Our target is the acyl carrier protein NodF from Hoeflea marina.

Target sequence: MRNQEIFETTRRIIAERAELDPASITHDTALADLDIHSLDLTEIIFDIEESFNIEVELDTVAAWEKLKTVDNIVALVAVLTGKDA

Starting antibody Fv, numbered sequentially along each chain: VH: EVQLVQSGAEVKKPGESLKISCKGSGYTFTDSRIGWVRQMPGEGLEWLGIISPDTSFTKYSPSFQGQVTISVDKSINTAYLHWSSLKASDTAMYFCARVPRSPTKRRTEGLPMDPWGQGTLVTVSS VL: EIQMTQSPSTLSASVGDRVTITCRASQSVFDILAWYQQKPGKAPKLLIYKASTLHSGVPSRFSASGSGTEFTLTISGLQPDDFATYYCQQLISSNPAFGQGTKVEIK

Predicted complex (target, then binder):
């Protein structure tokens, strides 16, 4: 899985939920700055899991705290897809 | 009317295979997820896992990973729960339920399980 | 893993009573919490979603509140139809856990 592909897919999924132009989303974009509710984040993560056929564990406060920026999600996906390869 | 109709009660012996079904109607089947819940006799509700019918993507509770298989045939709007080898400890009531998807942030409602199937009682005894 | 603990496990009450059931999460689930009613031999029925929103068709004597880790379900003026088991469920994680249930029995 190419990291650029992971980023593009992630930004598209986030932009859809946030009702934004994907071009306005960068690696450093903070999810909190997009006015995304916790329910929307849950759905974003599910859509990402579905797109990459991975499982993201969100059962701890520490797991949620790691998902602050778009790049945090991209890095997580990159690790998880490497484990599935 | 949105409905989930499950297959009938089953009485099986340990080691037998079993596949129970959950058929959805009254909505676009691929627009929602299907969740499965177990209730052992006299006990509470336990989450088993979930499937997205459009992609067949599945997730299982860690407690049930490898014990049961969730699948779907979207051409007939049906989800399945499958055991390759039943154990007596699989005796329980099994429910399916629709898990709606939130399409945009305009619909940031809590996405509860609704509606539920009527349940399928599975009894496994020697 | 987010653990959900309900209290009490069993509650005895009379018709007309006000009853309160609590649900505690081991970590924040924000407001992504649902309440269900289940009668013996039947599937659960949705009562409340998003912590406090009453599902369509549910009597107004049911209400709920809470966010984060502590949530309550209240039945004001208990009716014969309300003797059942009630479950909370968090819907924030990939493994949405239920509380162990609260049985509301006739006194």
């Amino acid at each position: 899985m190419r990291n650029q592909e992971i980023f593009e897919t992630t930004r598209r999924i986030i932009a859809e939920r946030a009702e934004l132009d994907p071009a306005s989303i960068t690696h450093d974009t903070a999810l909190a700055d997009l006015d995304i509710h916790s329910l929307d984040l849950t759905e974003i993560i599910f859509d990402i899991e579905e797109s990459f056929n991975i499982e993201v564990e969100l059962d701890t406060v520490a797991a949620w705290e790691k998902l602050k920026t778009v790049d945090n999600i991209v890095a997580l996906v990159a690790v998880l897809t490497g484990k599935d390869a | 009317e949105v409905q989930l109709v499950q297959s009938g009660a089953e009485v099986k012996k340990p080691g037998e295979s079993l596949k129970i079904s959950c058929k959805g109607s009254g909505y676009t089947f691929t627009d929602s997820r299907i969740g499965w819940v177990r209730q052992m006799p006299g006990e509470g509700l336990e989450w088993l896992g979930i499937i997205s019918p459009d992609t067949s993507f599945t997730k299982y509770s860690p407690s049930f990973q490898g014990q049961v298989t969730i699948s779907v045939d979207k051409s007939i709007n049906t989800a399945y729960l499958h055991w390759s080898s039943l154990k007596a400890s699989d005796t329980a009531m099994y429910f399916c339920a629709r898990v709606p998807r939130s399409p945009t942030k305009r619909r940031t409602e809590g996405l509860p399980m609704d509606p539920w199937g009527q349940g399928t009682l599975v009894t496994v005894s020697s | 893993e987010i653990q959900m603990t309900q209290s009490p496990s069993t509650l005895s009450a009379s018709v007309g009573d006000r009853v309160t059931i609590t649900c505690r999460a081991s970590q924040s689930v924000f407001d992504i919490l649902a309440w269900y009613q289940q009668k013996p031999g039947k599937a659960p029925k949705l009562l409340i979603y998003k912590a406090s929103t009453l599902h369509s068709g549910v009597p107004s004597r049911f209400s709920a509140s809470g966010s984060g880790t502590e949530f309550t379900l209240t039945i004001s003026g208990l009716q014969p139809d309300d003797f059942a088991t009630y479950y909370c469920q968090q819907l924030i994680s990939s493994n949405p856990a239920f509380g162990q249930g609260t049985k509301v029995e006739i006194k």

All the structures and binding outcomes here are computed; none is measured.

We begin with heavy-chain T108S and light-chain I92L, a mutant predicted to bind more tightly than the start. Position 108, in CDR-H3, moves from target H37 to D40, while position 92, in CDR-L3, trades target W64 for hydrophobic packing against L58 and V61. The whole pose shifts, and heavy-chain S102 gains a hydrogen bond to target D40. We cannot divide the credit, and both changes enter the running best.

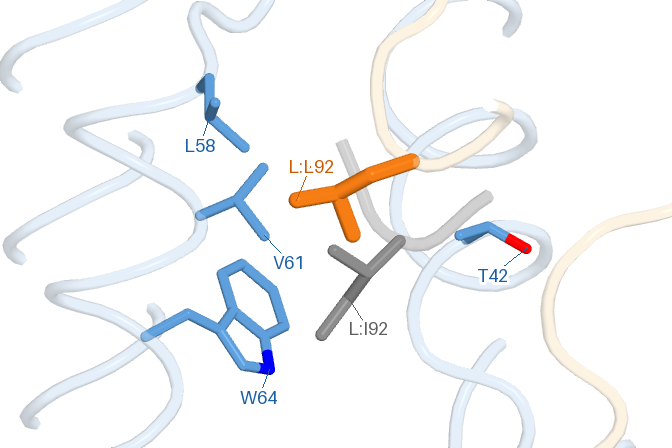
Light-chain I92L beside target T42, L58, V61 and W64, with the old side chain gray, the new one orange and the target blue. Dashes in these pictures mark polar contacts in a single prediction; the text follows the consensus of the predictions, so the two can differ.

Next is heavy-chain R33L/T55V/S108R, which is predicted to bind far more weakly. It has no reliable pose, so we can only consider what it removes. R33, in CDR-H1, forms a salt bridge with target E43, and T55, in CDR-H2, hydrogen-bonds to target E50. Leucine and valine can do neither, which may explain the loss, although fitting an arginine at 108 could also be difficult.

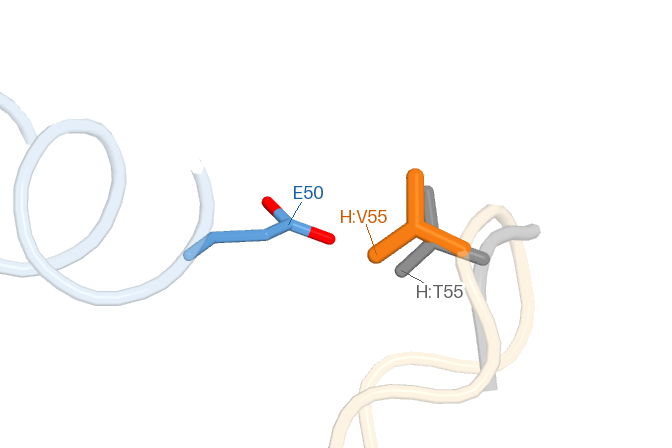
Heavy-chain T55V near target E50, laid onto the earlier design's pose.

With heavy-chain R33S/I50H, predicted binding is also much weaker, and the placement is again uncertain. Serine lacks the charge and reach that let R33 pair with target E43 and lie against F46. Histidine puts a polar ring where I50 grazes that same phenylalanine. Suspicion falls on losing the arginine, but neither mutant tests it alone.

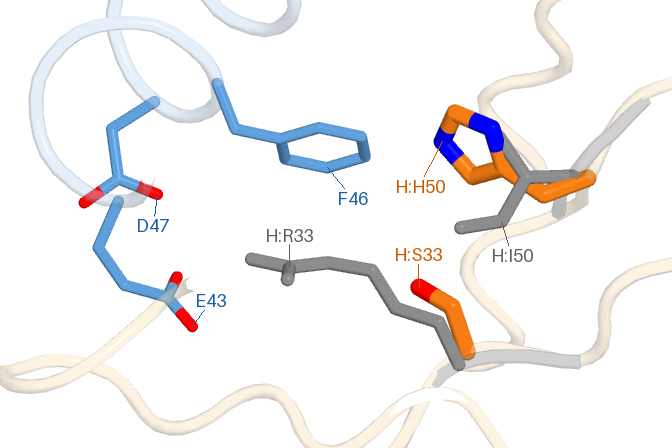
Heavy-chain R33S/I50H near target E43, F46 and D47, laid onto the earlier design's pose.

Heavy-chain F57V/K105Q is predicted to bind far more weakly, with no dependable pose to inspect. In the running best, F57 of CDR-H2 covers target F46, E49 and E50, a stretch of helix that valine is probably too small to span. K105 packs against target A18 and E19 and bonds to R17, backbone to backbone. Glutamine could keep that bond, but gives up a positive charge facing an acidic protein.

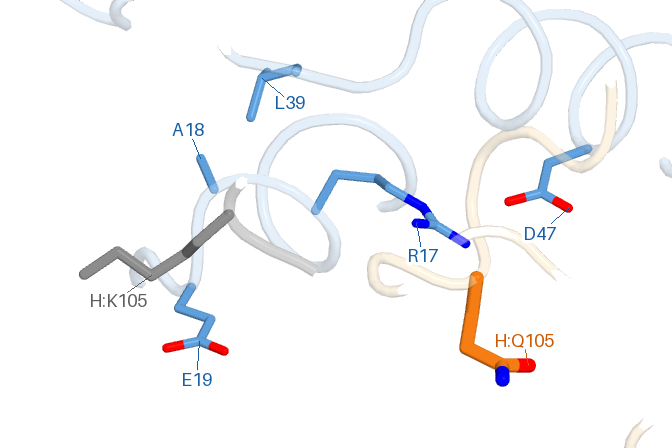
Heavy-chain K105Q near target R17, A18 and E19, laid onto the earlier design's pose.

Now take heavy-chain S102T/S108Q/E109Q, predicted to bind more weakly. T102 keeps the serine's contacts with target R17, D40 and E43. Q108 leaves target D40, while Q109 gains a hydrogen bond to it. Nearby, however, heavy-chain T104 loses target E19, and K105 loses its backbone bond to target R17. The new bond may not make up for a loop that sits less well.

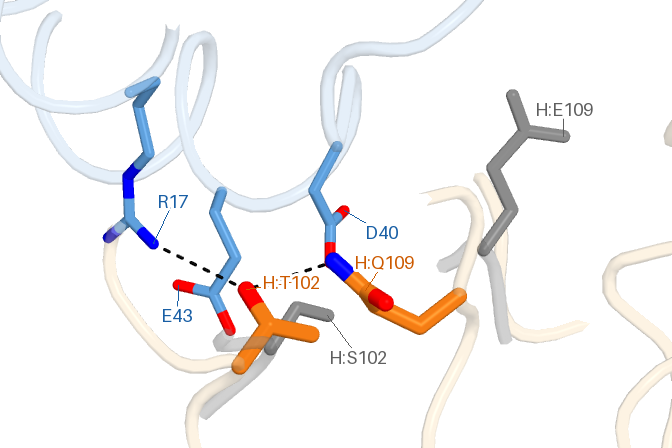
Heavy-chain S102T/E109Q with target R17, D40 and E43.

Heavy-chain R106S/E109Q with light-chain P96Y is predicted to bind more tightly. The new side chains do little directly: position 106 loses a backbone bond to target D40, Q109 has no steady partner, and Y96 just brushes target F46. But the pose shifts. Heavy-chain R101 gains a salt bridge to target D47, heavy-chain S52 bonds to target E50, and light-chain Q27 bonds to the backbone of target D59. The benefit plausibly comes from this reseating, and we carry all three changes forward.

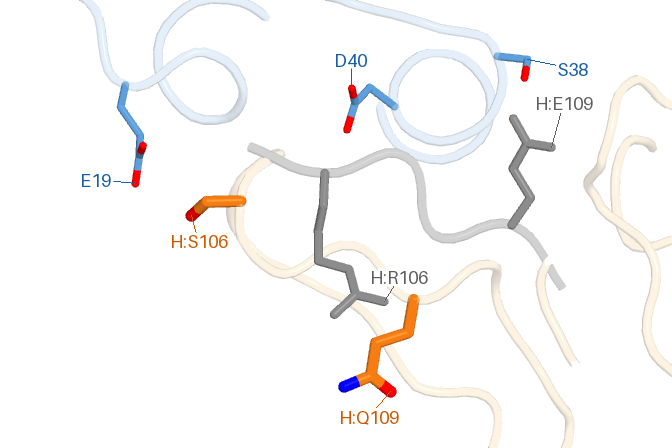
Heavy-chain R106S/E109Q with target E19, S38 and D40.

For heavy-chain D54K/P112V, the prediction is far tighter binding. Neither old residue has a steady target contact; afterward, K54 only grazes target E50 and V112 still has none. Elsewhere, heavy-chain R101 adds a salt bridge to target E16, and K105 settles against target D35 and D40. Reversing a negative charge should suit this acidic surface, and replacing proline may let CDR-H3 adjust, but both explanations are inferences. This becomes the running best.

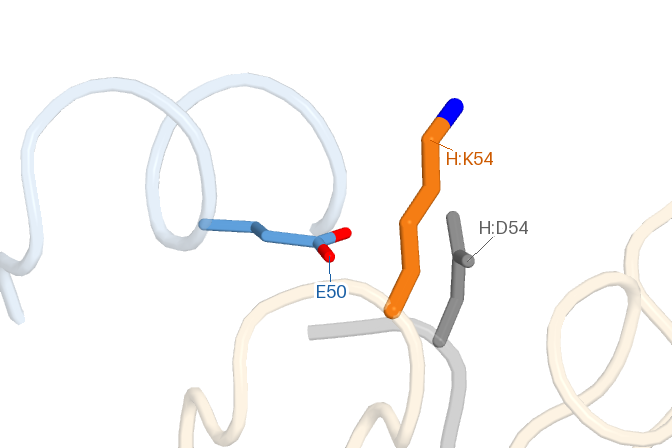
Heavy-chain D54K near target E50.

Heavy-chain S102G with light-chain I32V is predicted to bind about as tightly as the running best. Glycine gives up the serine's hydrogen bonds to target R17 and E43. Valine, in CDR-L1, keeps the packing on target S38 and L39 and adds T42. Either the serine's bonds matter little or the two changes offset each other, and we keep neither.

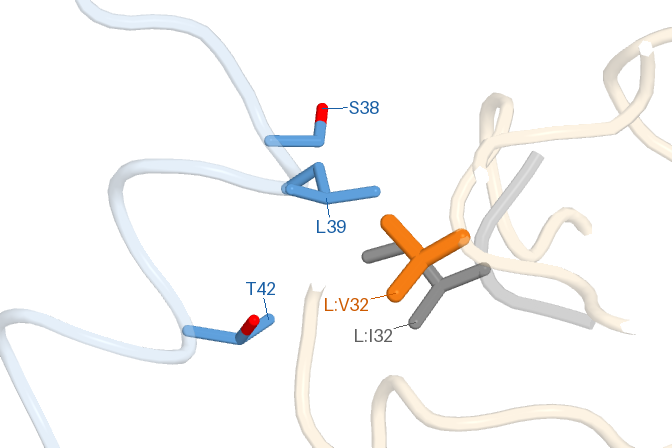
Light-chain I32V with target S38, L39 and T42.

Heavy-chain F57L/L111Y is predicted to bind far more weakly. Leucine at 57 still reaches target E49 and E50 but loses F46 and N53. At 111, in CDR-H3, tyrosine lies against target E43, where leucine lay against F46. So two hydrophobic contacts leave the same target ring together, a likely reason for so large a drop.

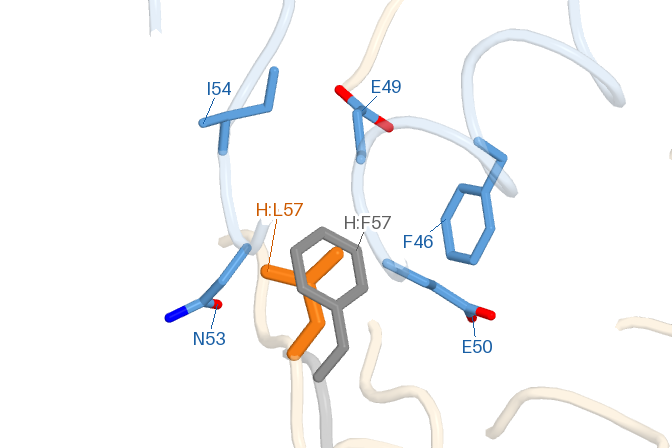
Heavy-chain F57L with target F46, E49, E50, N53 and I54.

Pair heavy-chain S102A with light-chain I32T, and predicted binding is essentially unchanged. Alanine keeps the backbone bond to target R17 and loses the hydrogen bond to E43. Threonine, branched like isoleucine, still packs on target S38 and L39. As with glycine and valine, these positions seem to accept smaller residues, and the running best stays.

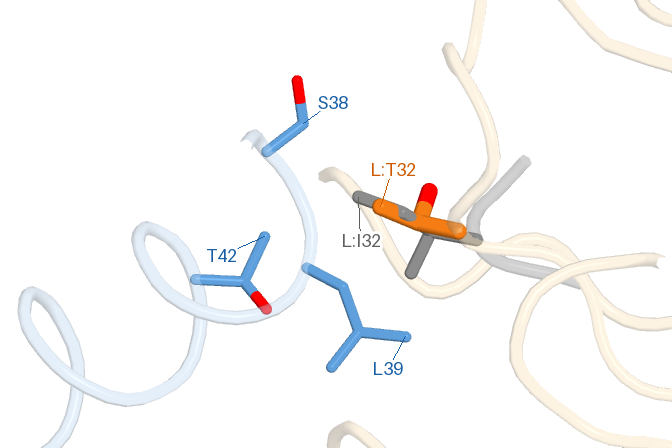
Light-chain I32T with target S38, L39 and T42.

The heavy-chain T55K/G110D mutant is predicted to bind much more weakly. Lysine still lies against target E50, but loses threonine's hydrogen bond and forms no salt bridge in exchange. Position 110 loses its backbone bond to target E43 and brings a carboxylate toward an acidic helix. Either could hurt. Notice that placing a lysine beside a glutamate does not guarantee that they pair.

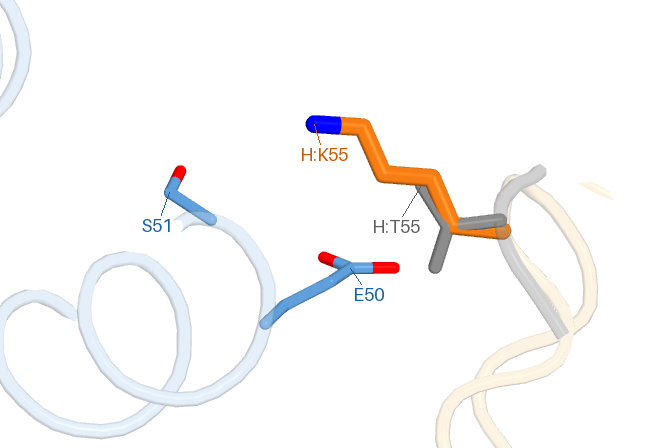
Heavy-chain T55K with target E50 and S51.

Light-chain S28P/L92R is predicted to bind about equally well. Proline packs against target V61, which serine only grazed. L92 by now rests on target W64, and arginine keeps that contact while adding hydrogen bonds to the backbone of target L58 and D59. These extra contacts bring no clear gain, for reasons the structure leaves open, so we leave both changes behind.

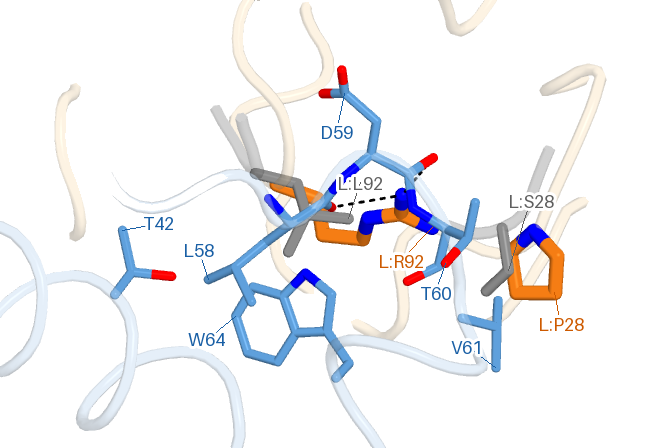
Light-chain S28P/L92R with target L58, D59, T60, V61 and W64.

Predicted binding is weaker for heavy-chain S52N/S108P. Asparagine keeps the hydrogen bond to target E50, but neighboring heavy-chain T55 loses its own, and R33 switches from target E43 to D47 and E50. Proline still packs on target L39 but loses the bonds that S108 now makes to target R17 and D40. With neither a hydroxyl nor a backbone NH, it seems poorly suited to this polar spot.

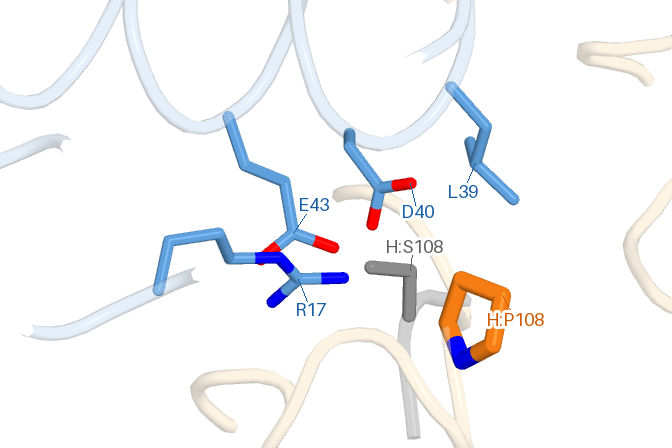
Heavy-chain S108P with target R17, L39, D40 and E43.

Heavy-chain R101N with light-chain L92G is predicted to bind more weakly. The arginine bridges target E16 and D47, whereas the short, neutral asparagine has no steady partner. Glycine gains backbone bonds to target T60 but has no side chain to lay against W64. Both losses are credible causes, and we cannot separate them.

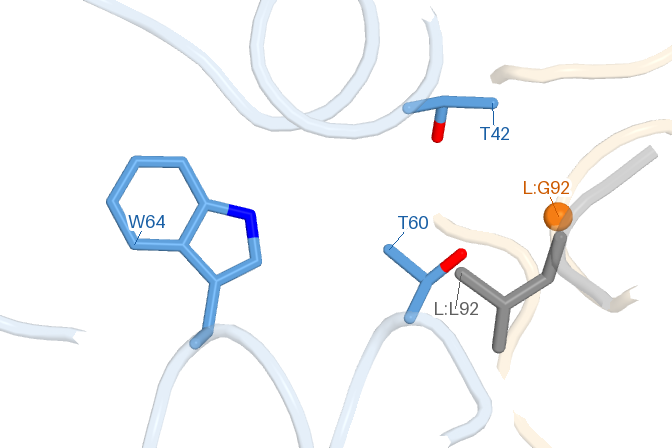
Light-chain L92G with target T42, T60 and W64.

When heavy-chain T55N joins light-chain Q27Y, the design is predicted to bind more weakly. Asparagine bonds to the backbone of target E50, without threonine's packing. Tyrosine, in CDR-L1, loses glutamine's bond to the backbone of target D59 and makes only glancing contact with that loop. Both replacements can form hydrogen bonds, so length and shape probably matter as well.

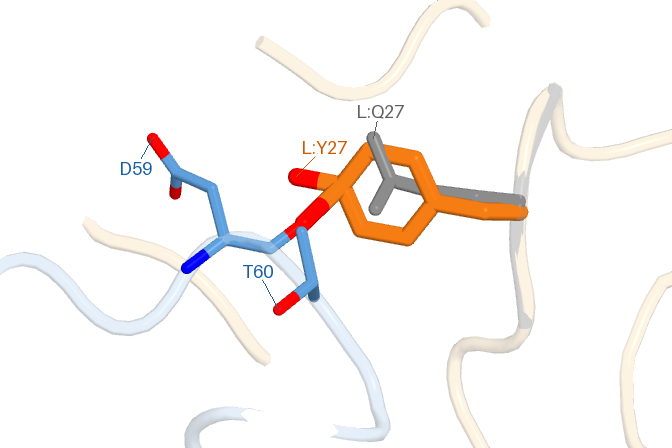
Light-chain Q27Y near target D59 and T60.

Heavy-chain F57Y/G110I is predicted to bind more weakly. Tyrosine keeps all of phenylalanine's packing and adds a hydrogen bond to the backbone of target I54. Isoleucine, though, loses glycine's backbone bond to target E43, and heavy-chain R101 lets go of target E16. Both losses also appear in the G110D mutant, which suggests, without isolating it, that CDR-H3 needs glycine's small size or flexibility here.

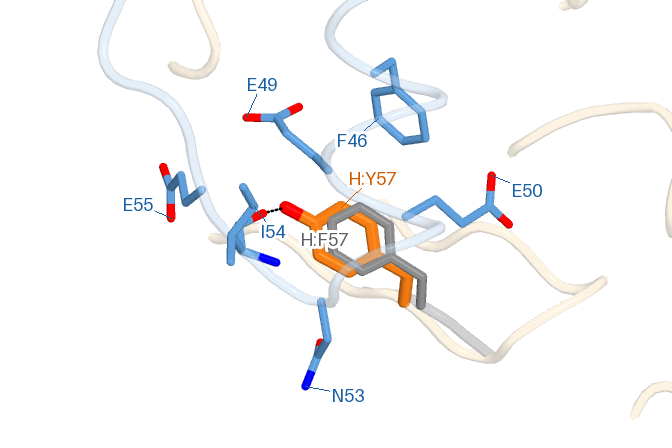
Heavy-chain F57Y with target F46, E49, E50, N53 and I54.

For heavy-chain R33Y/S52N, the prediction is weaker binding. Tyrosine preserves the packing on target F46 but cannot form the salt bridge to E43. Asparagine again bonds to target E50, and again heavy-chain T55 loses its packing there. The missing charge and crowding around that glutamate may both contribute.

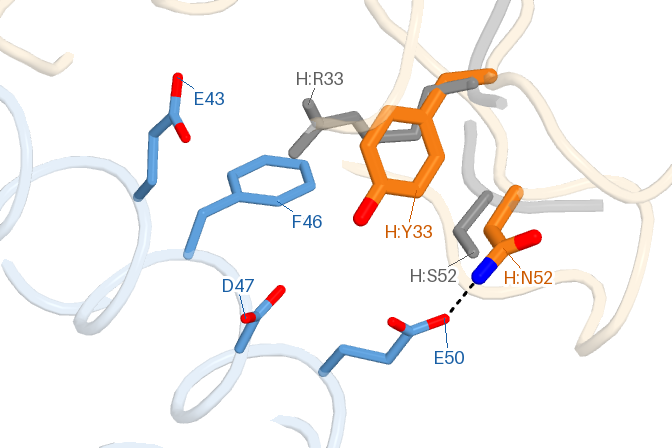
Heavy-chain R33Y/S52N with target E43, F46, D47 and E50.

Our best design overall carries heavy-chain D54K/R106S/T108S/E109Q/P112V and light-chain I92L/P96Y. It is predicted to bind far more tightly than the start, with a confidently modelled interface.

Final sequence: VH: EVQLVQSGAEVKKPGESLKISCKGSGYTFTDSRIGWVRQMPGEGLEWLGIISPKTSFTKYSPSFQGQVTISVDKSINTAYLHWSSLKASDTAMYFCARVPRSPTKSRSQGLVMDPWGQGTLVTVSS VL: EIQMTQSPSTLSASVGDRVTITCRASQSVFDILAWYQQKPGKAPKLLIYKASTLHSGVPSRFSASGSGTEFTLTISGLQPDDFATYYCQQLLSSNYAFGQGTKVEIK

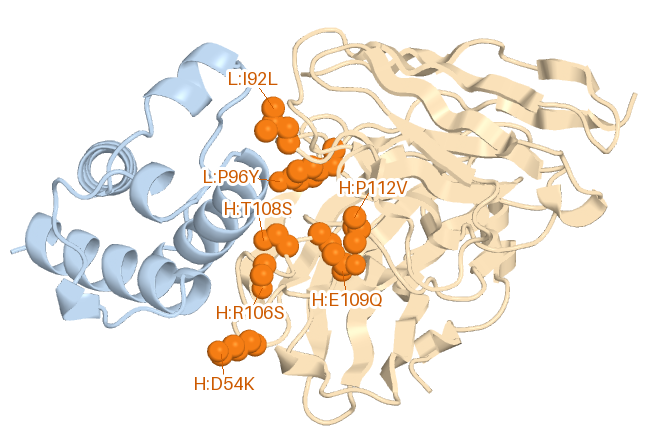
The final complex, with the target pale blue, the binder pale orange and the side chains that differ from the start as orange spheres.

So what does this target want? Remembering that every change was tested alongside others, the predictions favor a hydrophobic cover for target F46, surrounded by partners for the acids. That cover comes from an aromatic ring at heavy-chain 57, with I50 and L111. Long, positive heavy-chain side chains supply the salt bridges: R33 to target E43, K59 to target E49, R101 to target E16 and D47, and K105 to target D35. Small hydroxyl residues suit the tighter spots, with heavy-chain S52 and T55 on target E50, and S108 on target R17 and D40.

In the light chain, the predictions favor glutamine at 27 for the backbone of target D59, and a side chain at 92 long enough to reach target W64. Light-chain 32 and heavy-chain 102 appear to tolerate smaller residues. The favored heavy chain also sheds its acids at 54 and 109 and keeps glycine at 110.

The predictions argue against removing the arginines at heavy-chain 33 and 101, uncovering target F46, enlarging the residues that hold target E50, or putting bulk or negative charge at heavy-chain 110. They also argue against judging a change by its own contacts alone, because the largest predicted gain comes from two residues that scarcely touch the target.